Designing a nanobody against a molybdopterin synthase sulfur carrier subunit

The target, from a Euryarchaeota archaeon and possibly a single domain of the protein, is: MGEDSEYHRAIKVKLLLFGSIAEIFGRKNLEVAVEYGTTVNQLISRFHLSDKILSGIKIAVEGQIIDDLDIQLRDSSEIALMPPFSGG

The starting nanobody is: EVQLVESGGGLVQAGGSLRLSCAASGFTVSGSLNYWYRQAPGKEREWVAAIYVGGITDYADSVKGRFTISRDNSKNTVYLQMNSLKPEDTAVYYCNVRVITESDIAEEYWGQGTQVTVSS

Modelled complex:
Amino acid sequence: MGEDSEYHRAIKVKLLLFGSIAEIFGRKNLEVAVEYGTTVNQLISRFHLSDKILSGIKIAVEGQIIDDLDIQLRDSSEIALMPPFSGG
Amino acid sequence: EVQLVESGGGLVQAGGSLRLSCAASGFTVSGSLNYWYRQAPGKEREWVAAIYVGGITDYADSVKGRFTISRDNSKNTVYLQMNSLKPEDTAVYYCNVRVITESDIAEEYWGQGTQVTVSS
């Protein structure tokens, strides 16, 4: 049956959550299991965050800020979600 | 075991109000991402409102200013206060939750739905 093949395709990624994003999730770090081939956009959409929350957010994958959210995740990828903030 | 039980739906005249409740068990609502969705006949299910772990709320444009999502942590219950109801608000309303486990995995659950019918 196909159940074993789906399990073998699972990967784990780390969300690093900052500022107001951390308040939304109630934690600063979250490890999420996703299917191989999941994109950054698909991962974020899983949590149904509104445009209000996502407005001005910066996203980094492995420490590099990205504009293309269709980048596919790899096992152990680190994804930072950073609200717009200029510390004084 | 996780359970979500909606209540509070019914028939109401346009301009009226209803309060929906989503009683939760098997997790704490304050530690979870909580949502209301609705589905009118012949339409796709649509997001209505959210209340997040930190208490921040958000709403679909079509209900903003008329609907308020809230929670009562002592009763482990999420509410949707619906004011100034219109016939286009007629739908089955569902509560939905993303429970974040100790293994940091988000697990999705749906309630059974409660019917809201707004007549002119």
């Amino acid at each position: 049956m196909g159940e074993d093949s789906e399990y073998h395709r699972a990967i784990k990624v780390k969300l690093l959550l900052f500022g107001s994003i951390a308040e939304i999730f109630g934690r600063k770090n979250l490890e999420v299991a996703v299917e191989y081939g999941t994109t950054v956009n698909q991962l974020i959409s899983r949590f149904h965050l509104s445009d209000k929350i996502l407005s001005g957010i910066k996203i980094a994958v492995e420490g590099q800020i990205i504009d293309d959210l269709d980048i596919q995740l790899r096992d152990s990828s680190e994804i930072a979600l950073m609200p717009p903030f200029s510390g004084g | 075991e996780v359970q979500l039980v909606e209540s509070g739906g019914g028939l109401v005249q346009a301009g009226g109000s209803l309060r929906l409740s989503c009683a939760a068990s098997g997790f704490t609502v304050s530690g979870s991402l909580n949502y209301w969705y609705r589905q009118a006949p012949g339409k796709e299910r649509e997001w209505v409102a959210a209340i997040y772990v930190g208490g921040i709320t958000d709403y679909a444009d079509s209900v903003k200013g008329r609907f308020t999502i809230s929670r009562d942590n002592s009763k482990n219950t999420v509410y949707l206060q619906m004011n100034s109801l219109k016939p286009e608000d007629t739908a089955v309303y569902y509560c939905n939750v993303r429970v974040i486990t100790e293994s940091d995995i988000a697990e999705e659950y749906w309630g059974q739905g409660t019917q809201v019918t707004v007549s002119s």

The site on the target includes helical residues E23 to F25, R46 and F47, the loop residues following each stretch, and a strand from N29 to V32. The binder's CDR1 lies against target F25 and F47, CDR2 runs beside I24, and CDR3 reaches toward R27 and the strand. Numbering is sequential along each chain, without an antibody scheme.

Nothing here is measured: all structures and effects on binding are computed. Each round swaps binder residues in the parent sequence, the best design so far, and is compared with it.

In round 1, the sequence containing G54S+R98Y is predicted to bind more tightly. Binder position 54 keeps its backbone hydrogen bond to target E23. In CDR3, R98 had bonded to the backbone of target R46 and touched H48, whereas Y98 rests against target F47. An aromatic neighbor may suit that ring, and binder A106 also gains a backbone bond to target E31. The swaps share the credit, and both enter the parent sequence.

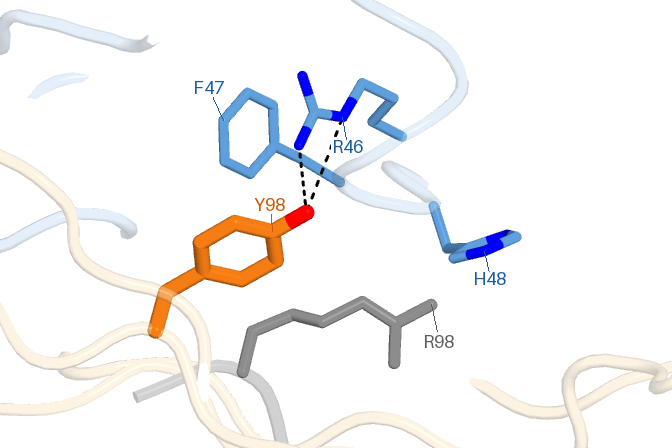
R98Y beside target R46, F47 and H48, with the old side chain gray, the new one orange and target residues blue. Here and below, any dashes link polar atoms that lie close in one sampled model; a bond that most other predictions lack is treated as absent in the text.

If the binder takes on S54G+T101H in round 2, its engagement will likely be severely impaired. In the parent sequence, binder S54 bonds to target E23 through its backbone, and CDR3 residue T101 likewise to target R27. The variant cannot be placed reliably on the target, so there are no new contacts to interpret and neither swap can be singled out. Both are dropped.

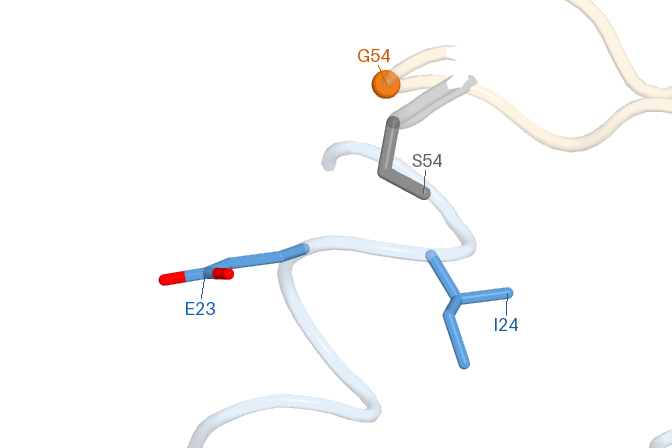
S54G near target E23 and I24, with the variant laid onto the earlier design's pose.

The predicted effect of Y52H in round 3 is favorable. This CDR2 tyrosine touched target I24 and L49 and bonded to the backbone of H48; histidine keeps only the I24 contact. However, binder S54 gains a backbone bond to target I24, and binder Y98 reaches target V32. The smaller ring may let the loops settle differently in this background. H52 is carried forward.

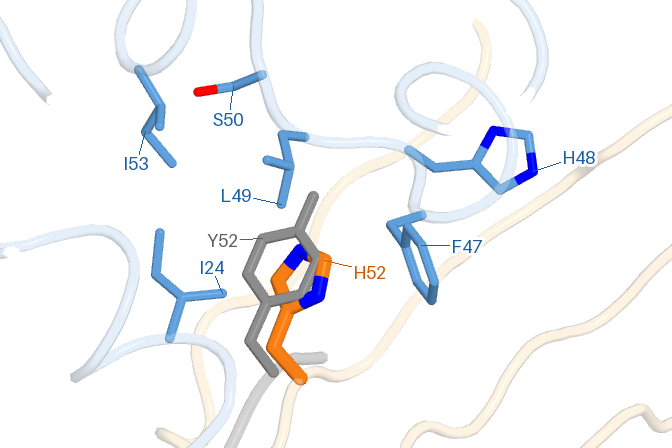
Y52H among target I24, F47, H48, L49, S50 and I53.

For H52V+I105N in round 4, the computed call is much worse. Valine still touches target I24, but neighboring binder S54 loses its hold on that residue. In CDR3, I105 lay against target E31, while N105 bonds to target K12 instead. Losing either the ring or the nonpolar contact along the strand could be responsible. The parent sequence stands.

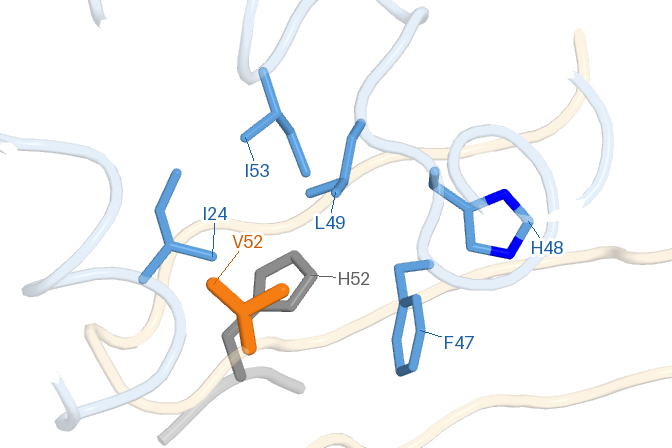
H52V near target I24, F47, H48, L49 and I53.

Next to the parent sequence, the L33F variant of round 5 is predicted to bind far worse. Both side chains at this CDR1 position contact target F25 and F47, but with phenylalanine, binder V53 loses its backbone bond to target I24 and CDR3 loses contacts with the strand. The larger, rigid ring probably crowds the interface and displaces its neighbors. Leucine stays.

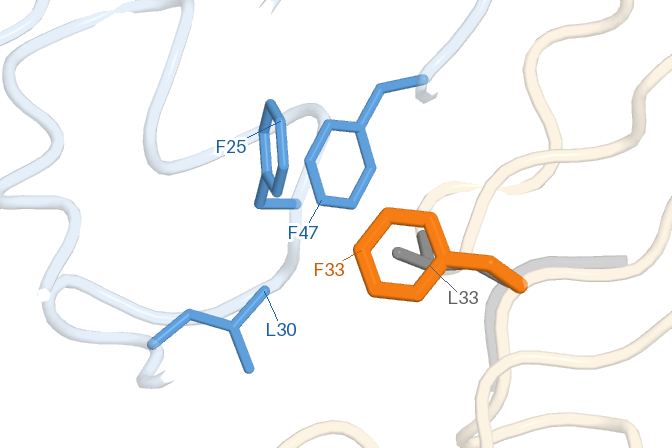
L33F beside target F25, L30 and F47.

In round 6, the sequence containing Y35R+D58G is expected to bind much more loosely. Binder Y35 lay against target F47 and H48; arginine keeps H48 and bonds to the R46 backbone, but gives up F47. In CDR2, glycine loses the contact D58 made with target S50 and only grazes H48. Binder L33 also leaves target F25. Weaker packing against the phenylalanines is a plausible cause, though either swap could contribute. Neither is kept.

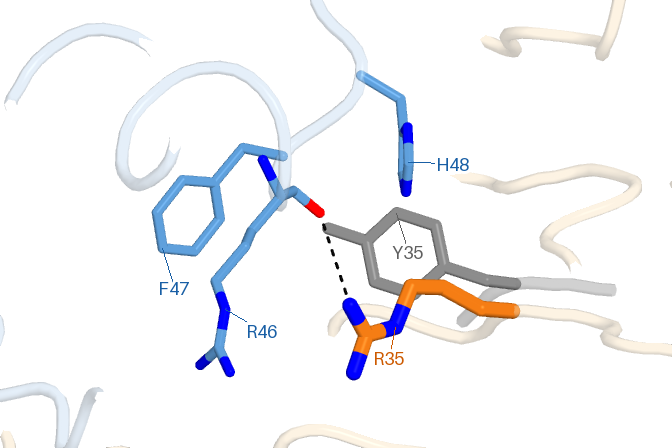
Y35R near target R46, F47 and H48.

If the binder takes on I56F+I100G in round 7, its engagement will likely be greatly impaired. In CDR2, I56 only brushed target I24, while phenylalanine reaches target S50 and I53. In CDR3, glycine trades the packing of I100 against target R27 and L30 for a backbone bond to R27, and the salt bridge from binder D104 to R27 disappears. I100 may brace this loop, but the paired swaps leave that unproven. Both are discarded.

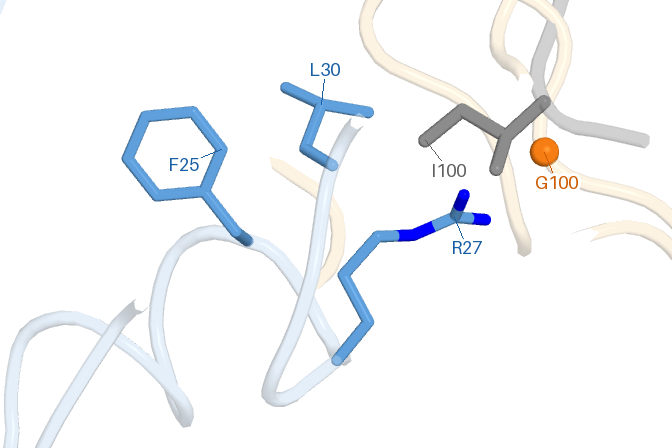
I100G beside target F25, R27 and L30.

The modelled effect of L33N in round 8 is strongly detrimental. Where leucine sat against target F25 and F47, asparagine merely skims I24 and F25, and binder Y98 and A106 lose target V32. A small polar amide is a poor partner for these rings. Together with L33F, this suggests that the position needs both nonpolar character and the right size, so L33 remains.

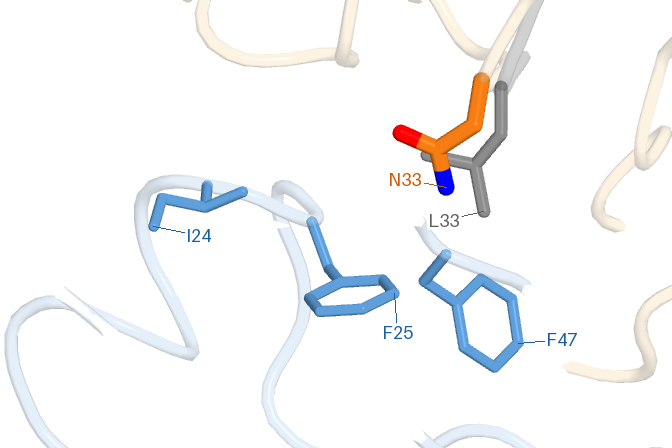
L33N near target I24, F25 and F47.

For D58K in round 9, the computed call is no real difference. Aspartate touched target S50; lysine instead contacts target H48 and L49, bonds to the L49 backbone and forms a salt bridge with target D51. Those gains may be offset by the cost of ordering a long, flexible side chain and removing its water. New contacts alone do not ensure improvement, and the swap is not adopted.

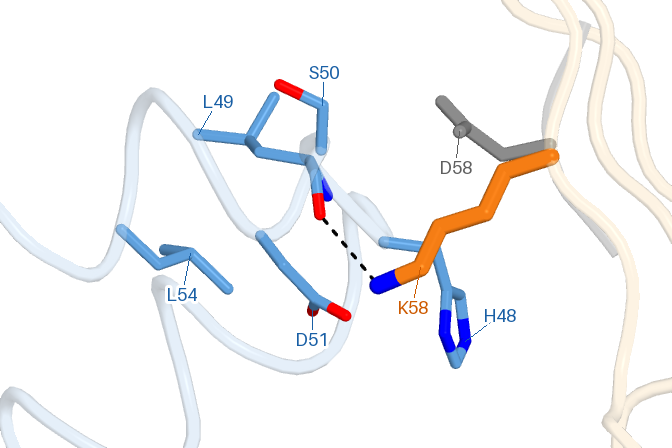
D58K among target H48, L49, S50, D51 and L54.

Next to the parent sequence, the I56V+Y98Q variant of round 10 is predicted to bind far worse. Valine loses the faint contact of I56 with target I24. Binder Y98 lay against target V32, R46 and F47; glutamine bonds to R46 and still touches F47, but loses V32, and other CDR3 contacts with the strand go too. The missing ring is the likelier cause, though it is not tested alone. Both swaps are set aside.

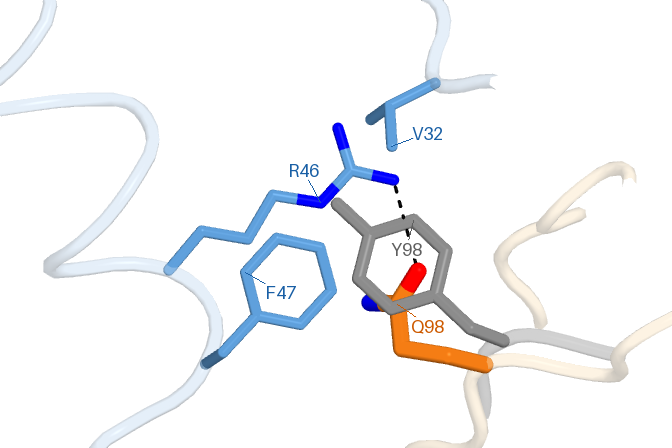
Y98Q beside target V32, R46 and F47.

In round 11, the sequence containing V53W is expected to bind much more loosely. Like valine, tryptophan at this CDR2 position makes a backbone bond to target I24 and touches F25 and G26. Binder D104 loses target N29, but the contacts hardly explain so large a drop. The bulky ring may simply fit poorly here. V53 stays.

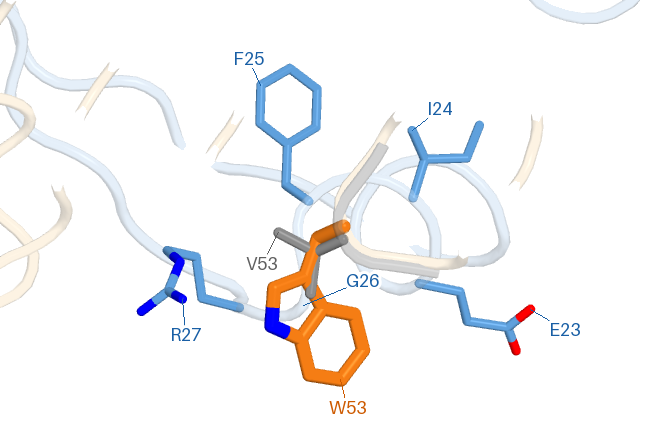
V53W along target E23 to R27.

If the binder takes on D58N in round 12, its engagement will likely be enhanced. Asparagine keeps the contact with target S50 and adds hydrogen bonds to the backbone of target H48 and L49, while binder Y35 regains a bond to the F47 backbone. Unlike a charged aspartate, the amide can donate to backbone carbonyls, and it is shorter than lysine, which may explain its advantage. Although CDR3 loses target V32, N58 joins the parent sequence.

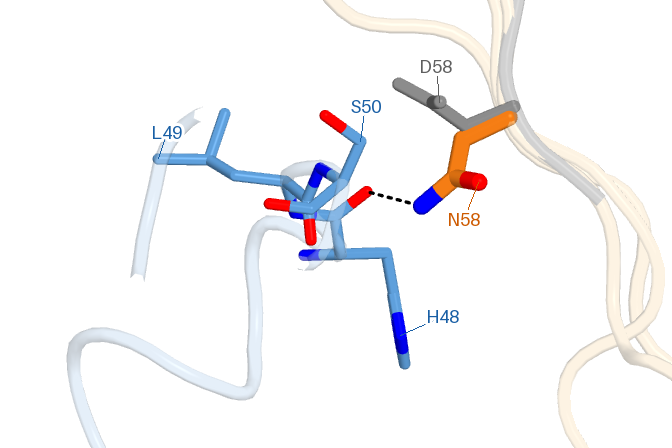
D58N beside target H48, L49 and S50.

The predicted effect of Y98F in round 13 is about neutral. In the current parent sequence, binder Y98 bonds to target R46 and rests against F47. Phenylalanine keeps only the F47 contact, suggesting that the ring matters more than the hydroxyl. Tyrosine is retained.

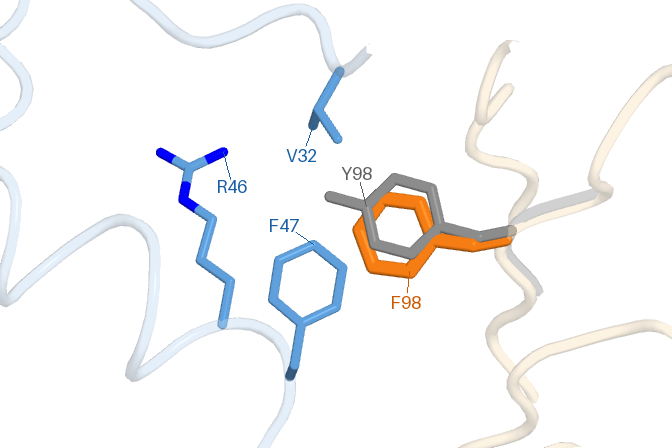
Y98F near target V32, R46 and F47.

For G31T in round 14, the computed call is essentially no difference. This CDR1 glycine only grazed target R27, and threonine finds no lasting partner. The position appears to lie at the margin of the interface, and G31 stays.

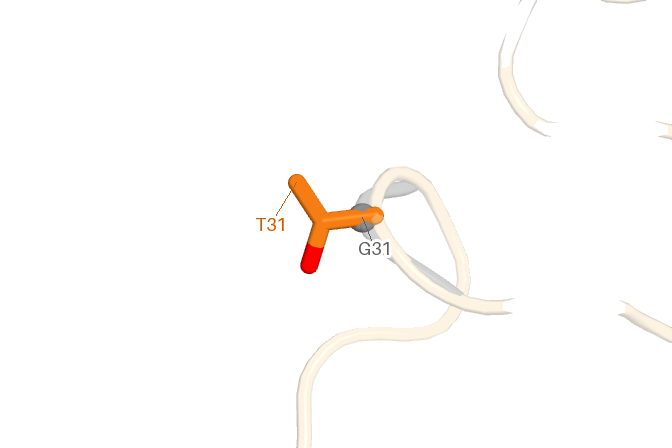
G31T, with no target residue close enough to be drawn.

Next to the parent sequence, the I56L variant of round 15 is predicted to bind about equally well. Leucine turns a glancing contact with target I24 into a fuller one, but that small nonpolar gain is apparently insufficient alone. The parent sequence is unchanged.

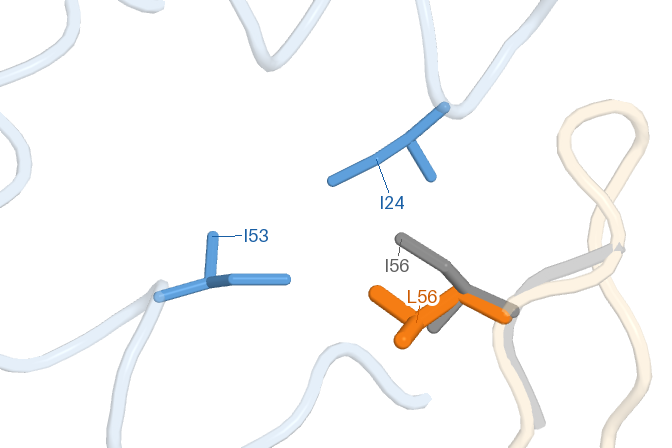
I56L near target I24 and I53.

In round 16, the sequence containing H52Y+I56L is predicted to bind more tightly. Binder L56 again sits against target I24. Y52 keeps the contacts histidine now makes with target I24 and L49, and adds bonds to the backbone of F47 and H48. Since I56L alone was neutral, tyrosine probably supplies the gain, perhaps with help from leucine. Histidine was preferred in round 3, but positions 56 and 58 have since changed, so the preference seems to depend on neighbors. Both swaps are kept.

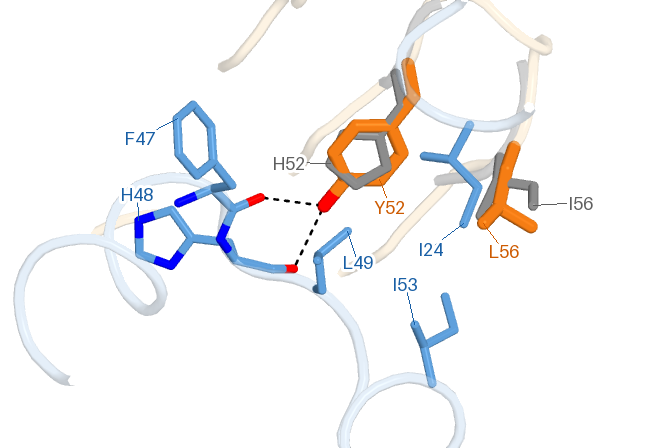
H52Y+I56L among target I24, F47, H48, L49 and I53.

This design is the overall best, with a confidently modelled interface and far better predicted binding than the start. It carries G54S+I56L+D58N+R98Y: EVQLVESGGGLVQAGGSLRLSCAASGFTVSGSLNYWYRQAPGKEREWVAAIYVSGLTNYADSVKGRFTISRDNSKNTVYLQMNSLKPEDTAVYYCNVYVITESDIAEEYWGQGTQVTVSS

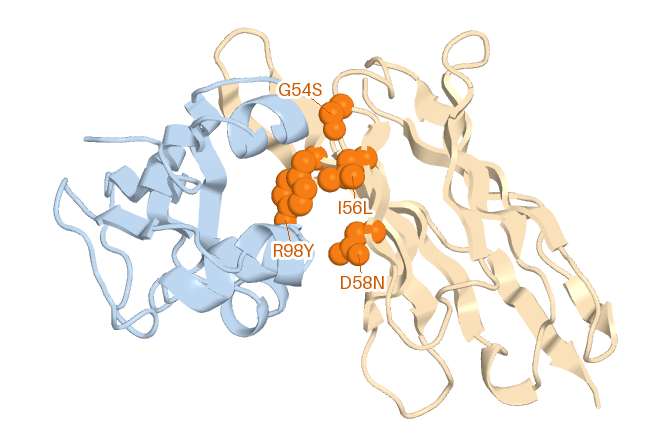
The whole final complex, with the target pale blue, the binder pale orange and side chains differing from the start as orange spheres.

The predictions favor a closely fitted nonpolar surface against target F25 and F47: leucine at binder position 33, compact valine at 53, and probably aromatic rings at 35 and 98. Along the target backbone from F47 to L49, they favor neutral hydrogen-bond donors, supplied by binder Y35, N58 and, with these neighbors, Y52. Binder Y37 and W47 hold target H48, while V53, S54 and L56 meet target I24. In CDR3, the favored design keeps nonpolar I100 against target R27 and L30, acidic D104 paired with R27, and backbone bonds from D104 and A106 to target E31.

The clearest things to avoid are a bulky ring at binder position 33 or 53 and a small polar residue at 33. Replacing the rings at 35, 52 or 98 with nonaromatic residues, or removing the side chain at 100, also looks risky, although each was tried only alongside another swap. Threonine at 31 and lysine at 58 are tolerated but offer no predicted gain.